# Reworking a nanobody's CDR contacts with a Cro/Cl family transcriptional regulator

The target is a Cro/Cl family transcriptional regulator, possibly just one domain of it, and the binder is a nanobody. Residues are numbered sequentially along each chain shown.

Target sequence: MQIVLYQLRKQNDISQEKMADVIGKTSVSYRNKELGRTDFSSSEMFKIANFFHKSISEIFIDNTTQSVN

Starting nanobody: EVQLVESGGGLVQPGGSLRLSCAASGGTLSTFTTGWFRQAPGKEREFVAAINTSRGLTAYADSVKGRFTISADNSKNTAYLQMNSLKPEDTAVYYCAKQRGGTGYDWGQGTLVTVSS

Folding the sequences together gives this model.
């Protein structure tokens, strides 16, 4: 669950459909990523960060930026 | 590996209250996001609430906002879901989940909550 992203979206009254458009994905794909079922890509995180005028680290918690062996 | 054990489920009348607990072992809850999800028979698992105590963050699904409260006691390595004003549509198996530092969750076995007259 991306708690900060969820709160930012809700606070700004933005639909998951709108956020899906921001990253060029379906609403189902975005919802799964927001819930933490699947990862946002680096490109998707950058697009979201720019949309909110924030850094990636401010928005994406518990994030894994590299594979961990 | 974190092991999660849910407790506190049961049968309650509409308008009643229950407090669910999620005790963790083999890891610390406070480091990563812990959440509650629920699954009613024949339905998809849905998000209920999440907490990250190290960042001071909480989130709630719209269907439970104002009625449910997520909290944690780091000294007991336990998360809680206080459920008030329960409705028949809250009937489900409730799962505690801890995020693994990225995507994916460690899941508990679930505790059944039944809201019925």
């Amino acid at each position: 669950m991306q708690i900060v992203l969820y709160q930012l979206r809700k606070q700004n009254d933005i639909s998951q459909e709108k956020m899906a458009d921001v990253i060029g994905k379906t609403s189902v794909s975005y919802r799964n990523k927001e819930l933490g079922r699947t990862d946002f890509s680096s490109s998707e995180m950058f697009k979201i960060a720019n949309f909110f005028h924030k850094s990636i680290s401010e928005i994406f918690i518990d994030n894994t930026t590299q594979s961990v062996n | 590996e974190v092991q999660l054990v849910e407790s506190g489920g049961g049968l309650v009348q509409p308008g009643g209250s229950l407090r669910l607990s999620c005790a963790a072992s083999g890891g610390t809850l406070s480091t990563f996001t812990t959440g509650w999800f629920r699954q009613a028979p024949g339905k998809e698992r849905e998000f209920v609430a999440a907490i990250n105590t190290s960042r001071g963050l909480t989130a709630y699904a719209d269907s439970v906002k104002g009625r449910f409260t997520i909290s944690a006691d780091n000294s007991k390595n336990t998360a809680y879901l206080q459920m008030n004003s329960l409705k028949p549509e809250d009937t489900a198996v409730y799962y505690c989940a801890k995020q693994r530092g990225g995507t994916g969750y460690d899941w508990g076995q679930g505790t059944l909550v039944t809201v019925s007259s």

Nobody has measured binding here: the structures and the effects described below all come out of a structure prediction model.

## CDR1 and the tip of CDR3

The first candidate carries F32S/G101R, and the baseline is the starting nanobody. In CDR1, the binder's Phe32 lies against the target's Asp62. In CDR3, the binder's Gly101 only grazes the target's Asp62 and Thr64.

In silico, the F32S/G101R variant's affinity improves greatly over the baseline, so both changes are carried forward. Ser32 now makes only slight contact with Asp62, and Arg101 brushes Thr64. The binder's Gln99 also picks up a side-chain hydrogen bond to the backbone of the target's Gly36 and packs against Asp62. One plausible reason is that a small polar serine suits a charged aspartate better than a bulky aromatic does, though the pair can't be split into separate credits.

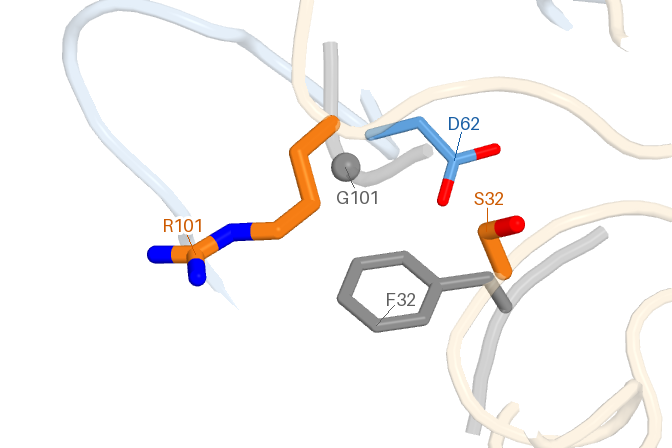
F32S and G101R beside the target's Asp62, with old side chains in gray, new ones in orange and target residues in blue. In every panel, a dashed line is a polar contact in that particular model; the text counts only contacts that most of the models share.

Next comes A97S/Y105L, both in CDR3. The binder's Ala97 has no lasting contact with the target. Tyr105 uses its side chain to hydrogen-bond to the backbone of the target's Met1 and Leu35, and it also packs on Leu35 and Gly36.

Predicted effect: A97S/Y105L in the binder strengthens binding to the target, by a clear margin, and the pair joins the baseline. Leu105 gives up those hydrogen bonds but still packs on Gly36, while the binder's Phe37 now rests on the target's Leu35. The leaner, nonpolar leucine may suit this patch. Ser97 still touches nothing steadily, so its share is unknown.

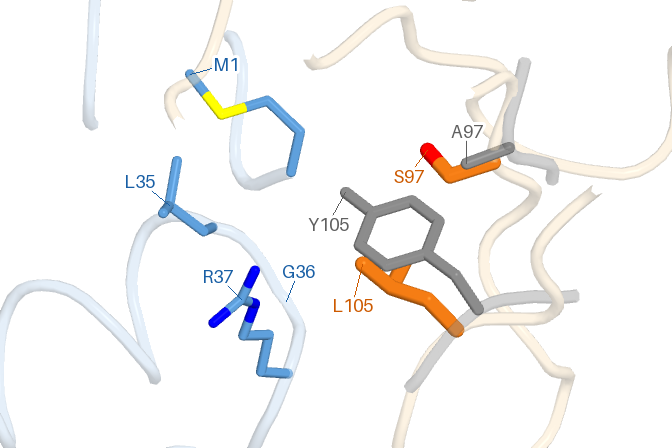
Y105L and A97S, shown with the target's Met1, Leu35, Gly36 and Arg37.

## CDR2 over the target's first helix

N52G/L57I moves to CDR2. The binder's Asn52 hydrogen-bonds to the target's Asp62, and the binder's Leu57 packs on Ile3 in the target's first helix.

If N52G/L57I is made, the binder is expected to bind the target much worse. The baseline therefore keeps Asn52 and Leu57. The model can't place the altered interface reliably, so there are no new contacts to read. Glycine has no side chain with which to replace asparagine's hydrogen bond, which probably hurts, but the part played by L57I stays open.

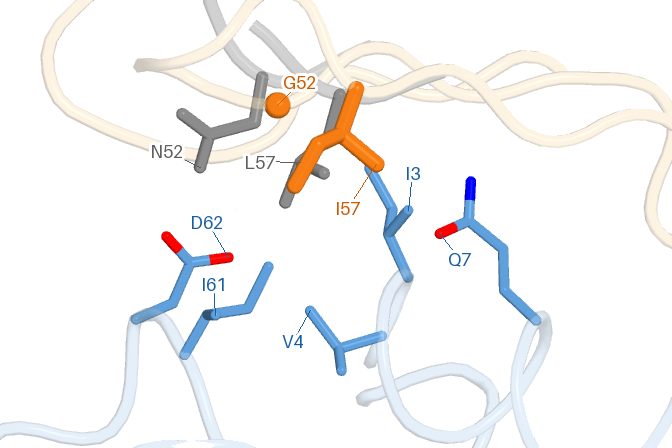
N52G and L57I laid onto the earlier design's pose, near the target's Ile3, Val4, Gln7, Ile61 and Asp62.

I51F/L57I pairs the same Leu57 change with its neighbor in CDR2. The binder's Ile51 makes only marginal contact with the target's Ile3, whereas Leu57 packs firmly on it.

Computed affinity annotation (I51F/L57I): a large decline from the baseline, which stays unchanged. Again the model offers no trustworthy placement for the new side chains. Phenylalanine is bulkier than isoleucine, and there may be little room for it at position 51. L57I is present in both of these poor candidates, but never alone, so it can't be blamed outright.

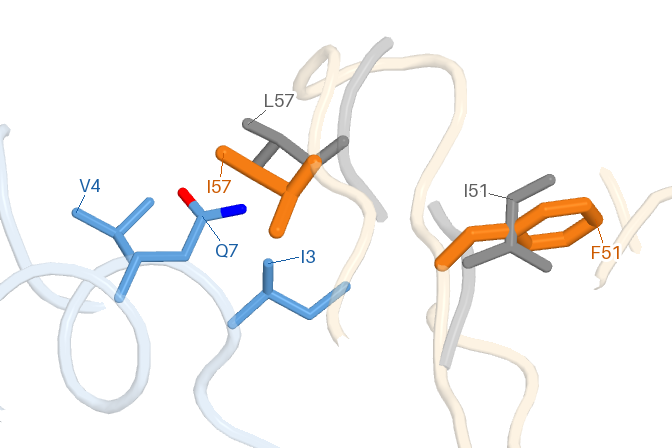
I51F and L57I laid onto the earlier design's pose, near the target's Ile3, Val4 and Gln7.

## Where CDR2 and CDR3 share the work

R55S/L105P touches both loops. The binder's Arg55 lies along the target's Ile61, and its Leu105 packs on Gly36.

In silico, the R55S/L105P variant's affinity declines sharply relative to the baseline, and neither change is kept. No dependable pose emerges, so the lost contacts can't be itemized. Serine is much shorter than arginine and probably covers less of Ile61, but the proline swap could matter just as much.

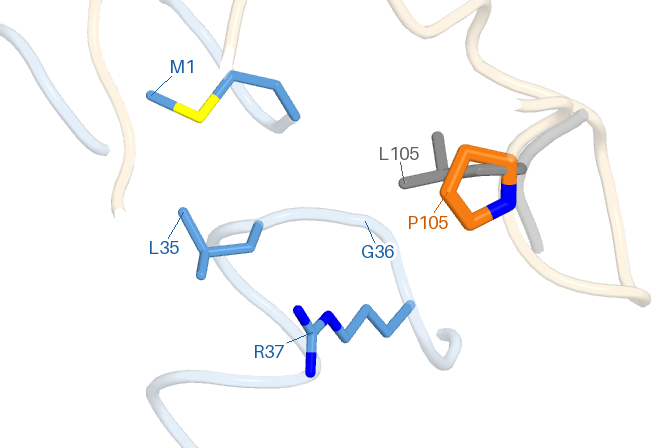
L105P, shown with the target's Met1, Leu35, Gly36 and Arg37.

A50T/A59G alters two small CDR2 residues. The binder's Ala50 sits against the target's Met1 and Ile3, and Ala59 packs on Ile3 and Tyr6.

Predicted effect: A50T/A59G in the binder weakens binding to the target severely. Both alanines stay in the baseline. The model doesn't settle on a position for either replacement. Threonine brings extra bulk and a polar group to a largely nonpolar spot, while glycine removes what little side chain Ala59 has; either could plausibly cost affinity.

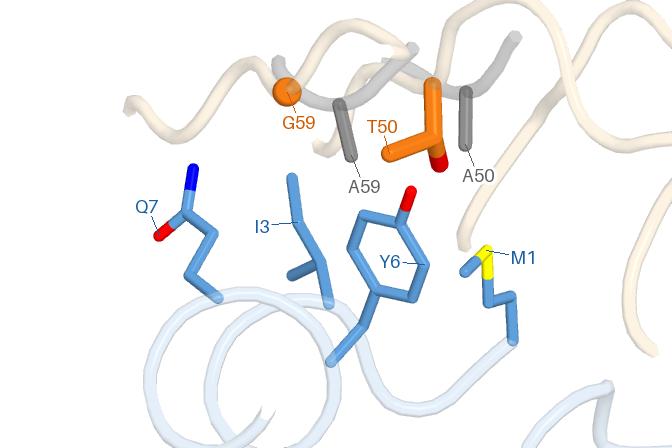
A50T and A59G, shown with the target's Met1, Ile3, Tyr6 and Gln7.

G102T/G104Y fills in two CDR3 glycines. The binder's Gly102 comes only lightly near the target's Asp39, and Gly104 does the same with Gly36 and Arg37.

If G102T/G104Y is made, the binder is predicted to bind the target far worse, so the glycines remain. Oddly, the modelled contacts look richer. Thr102 hydrogen-bonds to Asp39 and packs on Asn63; Tyr104 packs on Met1, Leu35 and Gly36, with hydrogen bonds to the backbone of Met1 and Gly36. The binder's Gln99 does lose its packing on Gly36, but that hardly accounts for so large a drop. Added contacts aren't always added affinity.

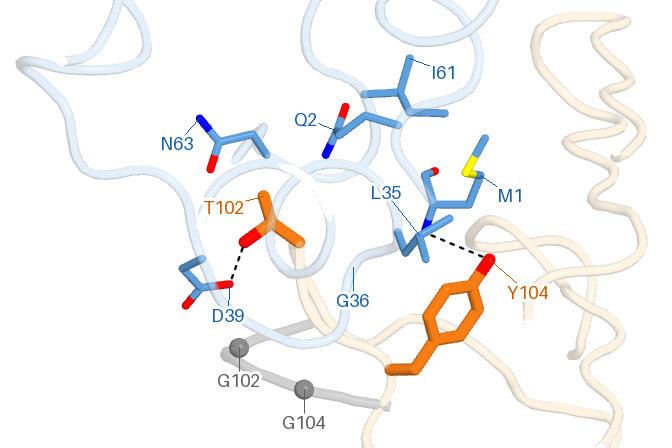
G102T and G104Y with the old binder laid onto the new pose, near target residues including Met1, Leu35, Gly36, Asp39 and Asn63.

## Size and polarity in CDR2

N52Y/L57F puts two aromatics into CDR2. At the outset, the binder's Asn52 hydrogen-bonds to the target's Asp62 and Leu57 packs on Ile3.

Modelled affinity annotation (N52Y/L57F): a steep decline from the baseline, which carries on without them. Neither aromatic gets a confident placement. Both are larger than the residues they replace, so crowding is a reasonable guess, though the model shows no specific clash to point to.

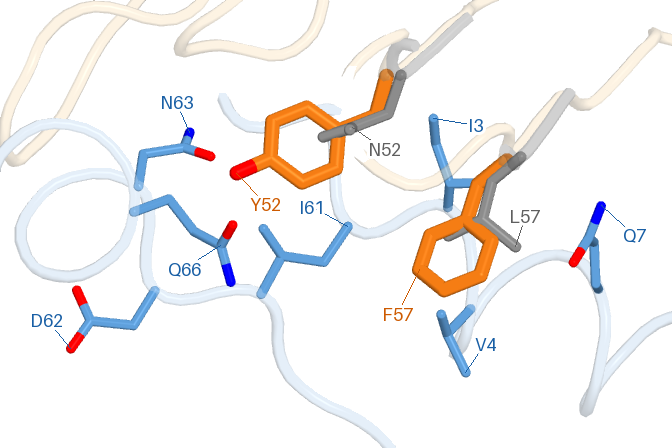
N52Y and L57F, shown with target residues including Ile3, Val4, Gln7, Ile61 and Asp62.

R55E/L57P changes the binder's Arg55, which packs on the target's Ile61, and its Leu57, which packs on Ile3.

In silico, the R55E/L57P variant's affinity falls far below the baseline, and both changes are dropped. The interface can't be modelled with confidence here either. Glutamate reverses the charge at position 55, next to a stretch of target that includes the acidic Asp62, and that may be unfavorable. Proline at position 57 confounds the reading.

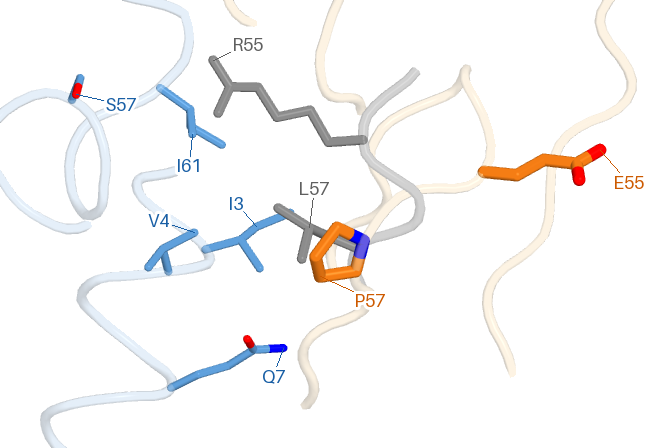
R55E and L57P laid onto the earlier design's pose, near the target's Ile3, Val4, Gln7, Ser57 and Ile61.

N52M/L57M gives CDR2 two flexible nonpolar side chains in place of Asn52, the hydrogen-bonding partner of the target's Asp62, and Leu57, which rests on Ile3.

Predicted effect: N52M/L57M in the binder weakens binding to the target by a wide margin, leaving the baseline as it was. This time the contacts are visible. Met52 packs on the target's Ile61, and Met57 covers both Ile3 and Val4. However, the hydrogen bond from position 52 is gone, and the binder's Thr33 and Ala50 lose their packing on Ile3. Methionine can't replace asparagine's polar link to Asp62, which likely contributes.

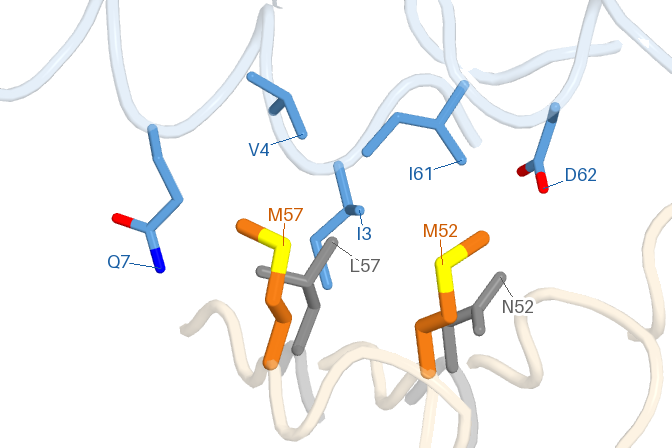
N52M and L57M, shown with the target's Ile3, Val4, Gln7, Ile61 and Asp62.

## CDR2 and CDR3 changed together

L57M/G102A keeps the methionine but returns Asn52. The binder's Leu57 packs on the target's Ile3, and Gly102 is only lightly in touch with Asp39.

If L57M/G102A is made, the binder is computed to bind the target much worse. The baseline holds. Met57 reaches Ile3, Val4 and Gln7, more than leucine does, while Ala102 has no stable contact. Elsewhere, two of the binder's side-chain hydrogen bonds vanish: Asn52 to Asp62, and Gln99 to the backbone of Gly36. Losing those polar links may outweigh the wider packing.

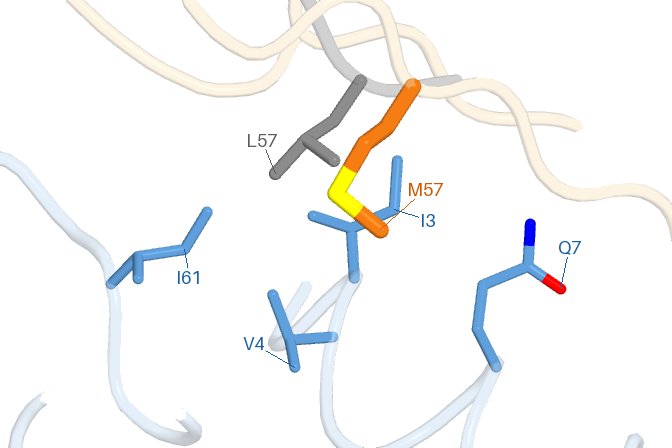
L57M, shown with the target's Ile3, Val4, Gln7 and Ile61.

L57M/L105F also spans the two loops. Leu57 of the binder packs on the target's Ile3, and Leu105 packs on Gly36.

Expected affinity annotation (L57M/L105F): a large decline from the baseline, with neither change retained. No reliable contacts are available for the new pair. Phenylalanine is bulkier than leucine and may fit less well beside Gly36, but this candidate can't separate that from the methionine.

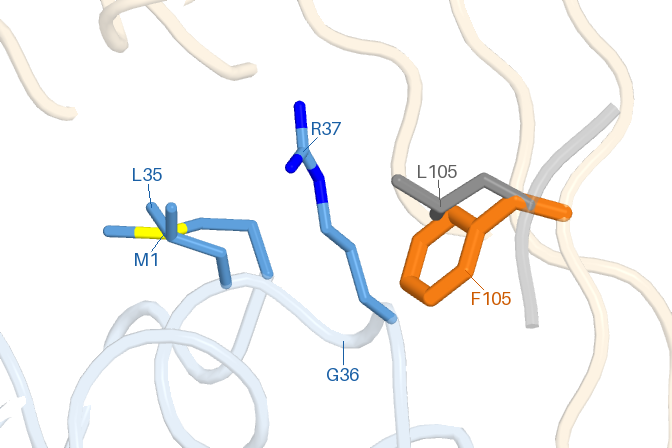
L105F laid onto the earlier design's pose, near the target's Met1, Leu35, Gly36 and Arg37.

R55I/L105V swaps the binder's Arg55, lying on the target's Ile61, and Leu105, lying on Gly36, for branched nonpolar residues.

In silico, the R55I/L105V variant's affinity declines relative to the baseline, plainly rather than drastically, so the arginine and leucine stay. Ile55 still packs on Ile61 and Val105 still packs on Gly36. The binder's Gln99 loses its hydrogen bond to the Gly36 backbone, and Thr103 loses the one to Asp39. Those missing polar contacts may explain the decline, despite extra packing in CDR2.

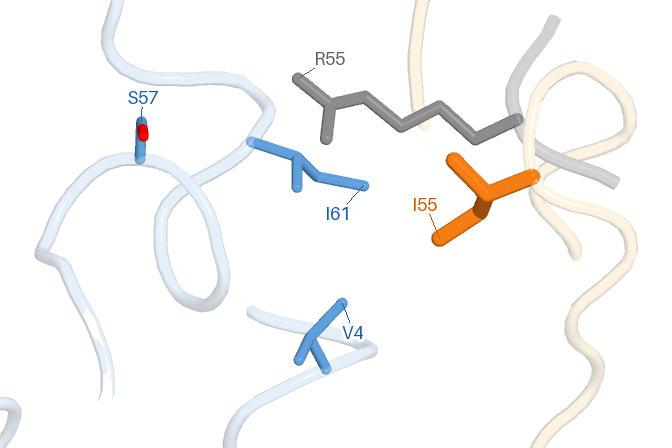
R55I, shown with the target's Val4, Ser57 and Ile61.

R55H/G104S tests a ring at the same CDR2 position, where the binder's Arg55 covers the target's Ile61. Gly104, in CDR3, barely meets Gly36 and Arg37.

Predicted effect: R55H/G104S in the binder weakens binding to the target heavily; the baseline is kept. His55 still packs on Ile61, and Ser104 is as lightly engaged as the glycine was. The visible losses lie elsewhere: the binder's Ala50 no longer packs on Met1 and Ile3, and Thr103 drops its hydrogen bond to Asp39. Why these swaps would disturb those sites isn't clear from the contacts.

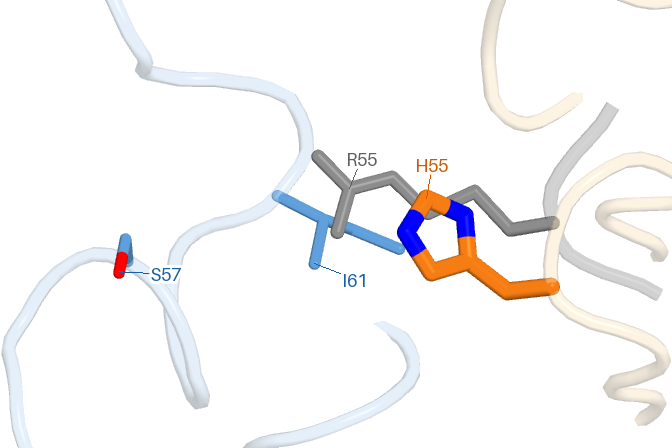
R55H, shown with the target's Ser57 and Ile61.

## Back to CDR1, then CDR2

S32Y/G102I returns an aromatic to CDR1. The binder's Ser32 has slight contact with the target's Asp62, and Gly102 has the same with Asp39.

If S32Y/G102I is made, the binder is predicted to bind the target far worse, and both changes are set aside. Tyr32 packs on Asp62, much as the original Phe32 did, but Ile102 finds no steady partner. The binder's Thr103 also stops packing on Asp39. A bulky aromatic may again be a poor match for a charged aspartate, although G102I could be responsible too.

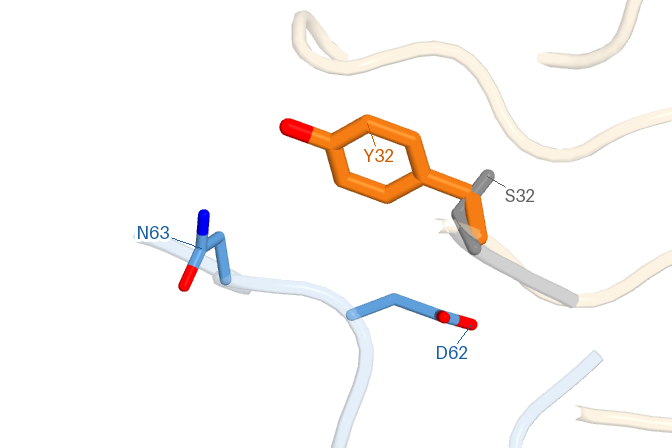
S32Y, shown with the target's Asp62 and Asn63.

L57F/T58H alters neighbors in CDR2. The binder's Leu57 packs on the target's Ile3, and Thr58 hydrogen-bonds to Gln7 through its own backbone.

Modelled affinity annotation (L57F/T58H): a severe decline from the baseline, which remains in place. There is no confident pose to interpret. Both replacements are larger than the originals and may be hard to accommodate. The Thr58 hydrogen bond comes from the backbone, so its loss can't simply be assumed from the side-chain swap.

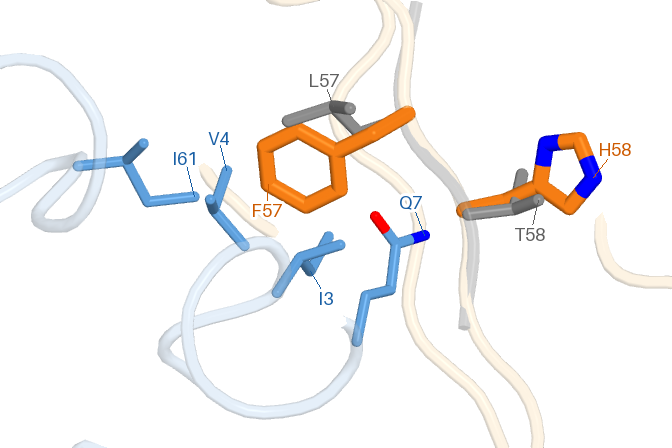
L57F and T58H laid onto the earlier design's pose, near the target's Ile3, Val4, Gln7 and Ile61.

I51Y/R55H pairs the binder's Ile51, which just reaches the target's Ile3, with Arg55, which packs on Ile61.

In silico, the I51Y/R55H variant's affinity drops well below the baseline, so neither change is adopted. Tyr51 still only skims Ile3, and His55 still packs on Ile61. The binder's Gln99 loses its packing on Gly36, and Thr103 loses its packing on Asp39. Tyrosine's added size gains nothing visible against Ile3, but the contacts don't fully explain the size of the drop.

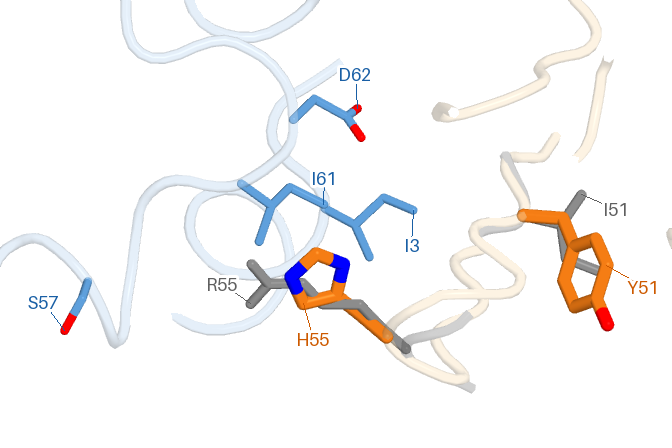
I51Y and R55H, shown with the target's Ile3, Ser57, Ile61 and Asp62.

## The design that comes out on top

The best design overall is the baseline with F32S, G101R, A97S and Y105L. It is predicted to bind far better than the starting nanobody, with moderate confidence in the modelled interface.

Final nanobody: EVQLVESGGGLVQPGGSLRLSCAASGGTLSTSTTGWFRQAPGKEREFVAAINTSRGLTAYADSVKGRFTISADNSKNTAYLQMNSLKPEDTAVYYCSKQRRGTGLDWGQGTLVTVSS

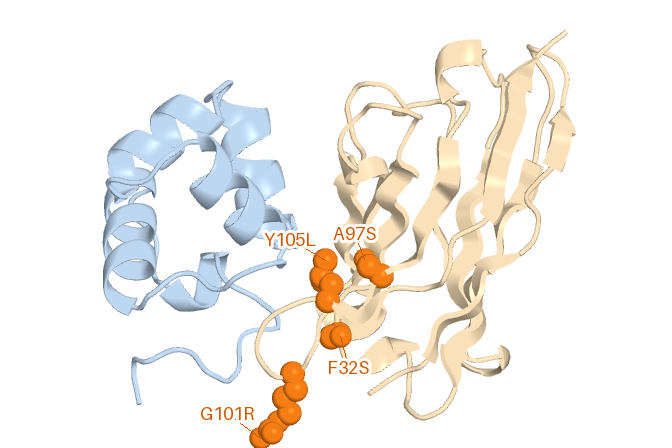
The whole final complex, with the target in pale blue, the binder in pale orange and the side chains that differ from the start as orange spheres.

## What this target wants from a binder

The predictions favor a compact, mostly nonpolar CDR2 over the target's first helix. Ala50, Leu57 and Ala59 of the binder cover Met1, Ile3 and Tyr6. Every candidate that replaces Leu57, whether with isoleucine, phenylalanine, proline or methionine, does much worse, but each carries a second change. Leucine is the safe choice, not a proven requirement.

Around that core, polar contacts matter. Asn52 is worth keeping for its hydrogen bond to the target's Asp62, and Arg55 for its cover of Ile61. No replacement tried at either position helps, though all were tested in pairs. The binder's Thr33, Gln99, Thr103 and Asp62 also make polar or charged contacts, the last a salt bridge to the target's Lys10. They were never changed, so their importance is inferred from contacts alone.

In CDR3, a mid-sized nonpolar leucine at position 105 looks best, while Gly102 and Gly104 are better left small. In CDR1, a small polar residue at position 32 is favored over an aromatic beside the target's Asp62. What to avoid is extra bulk in CDR2, loss of the polar links to Asp62 and Gly36, and the assumption that more contacts mean tighter predicted binding.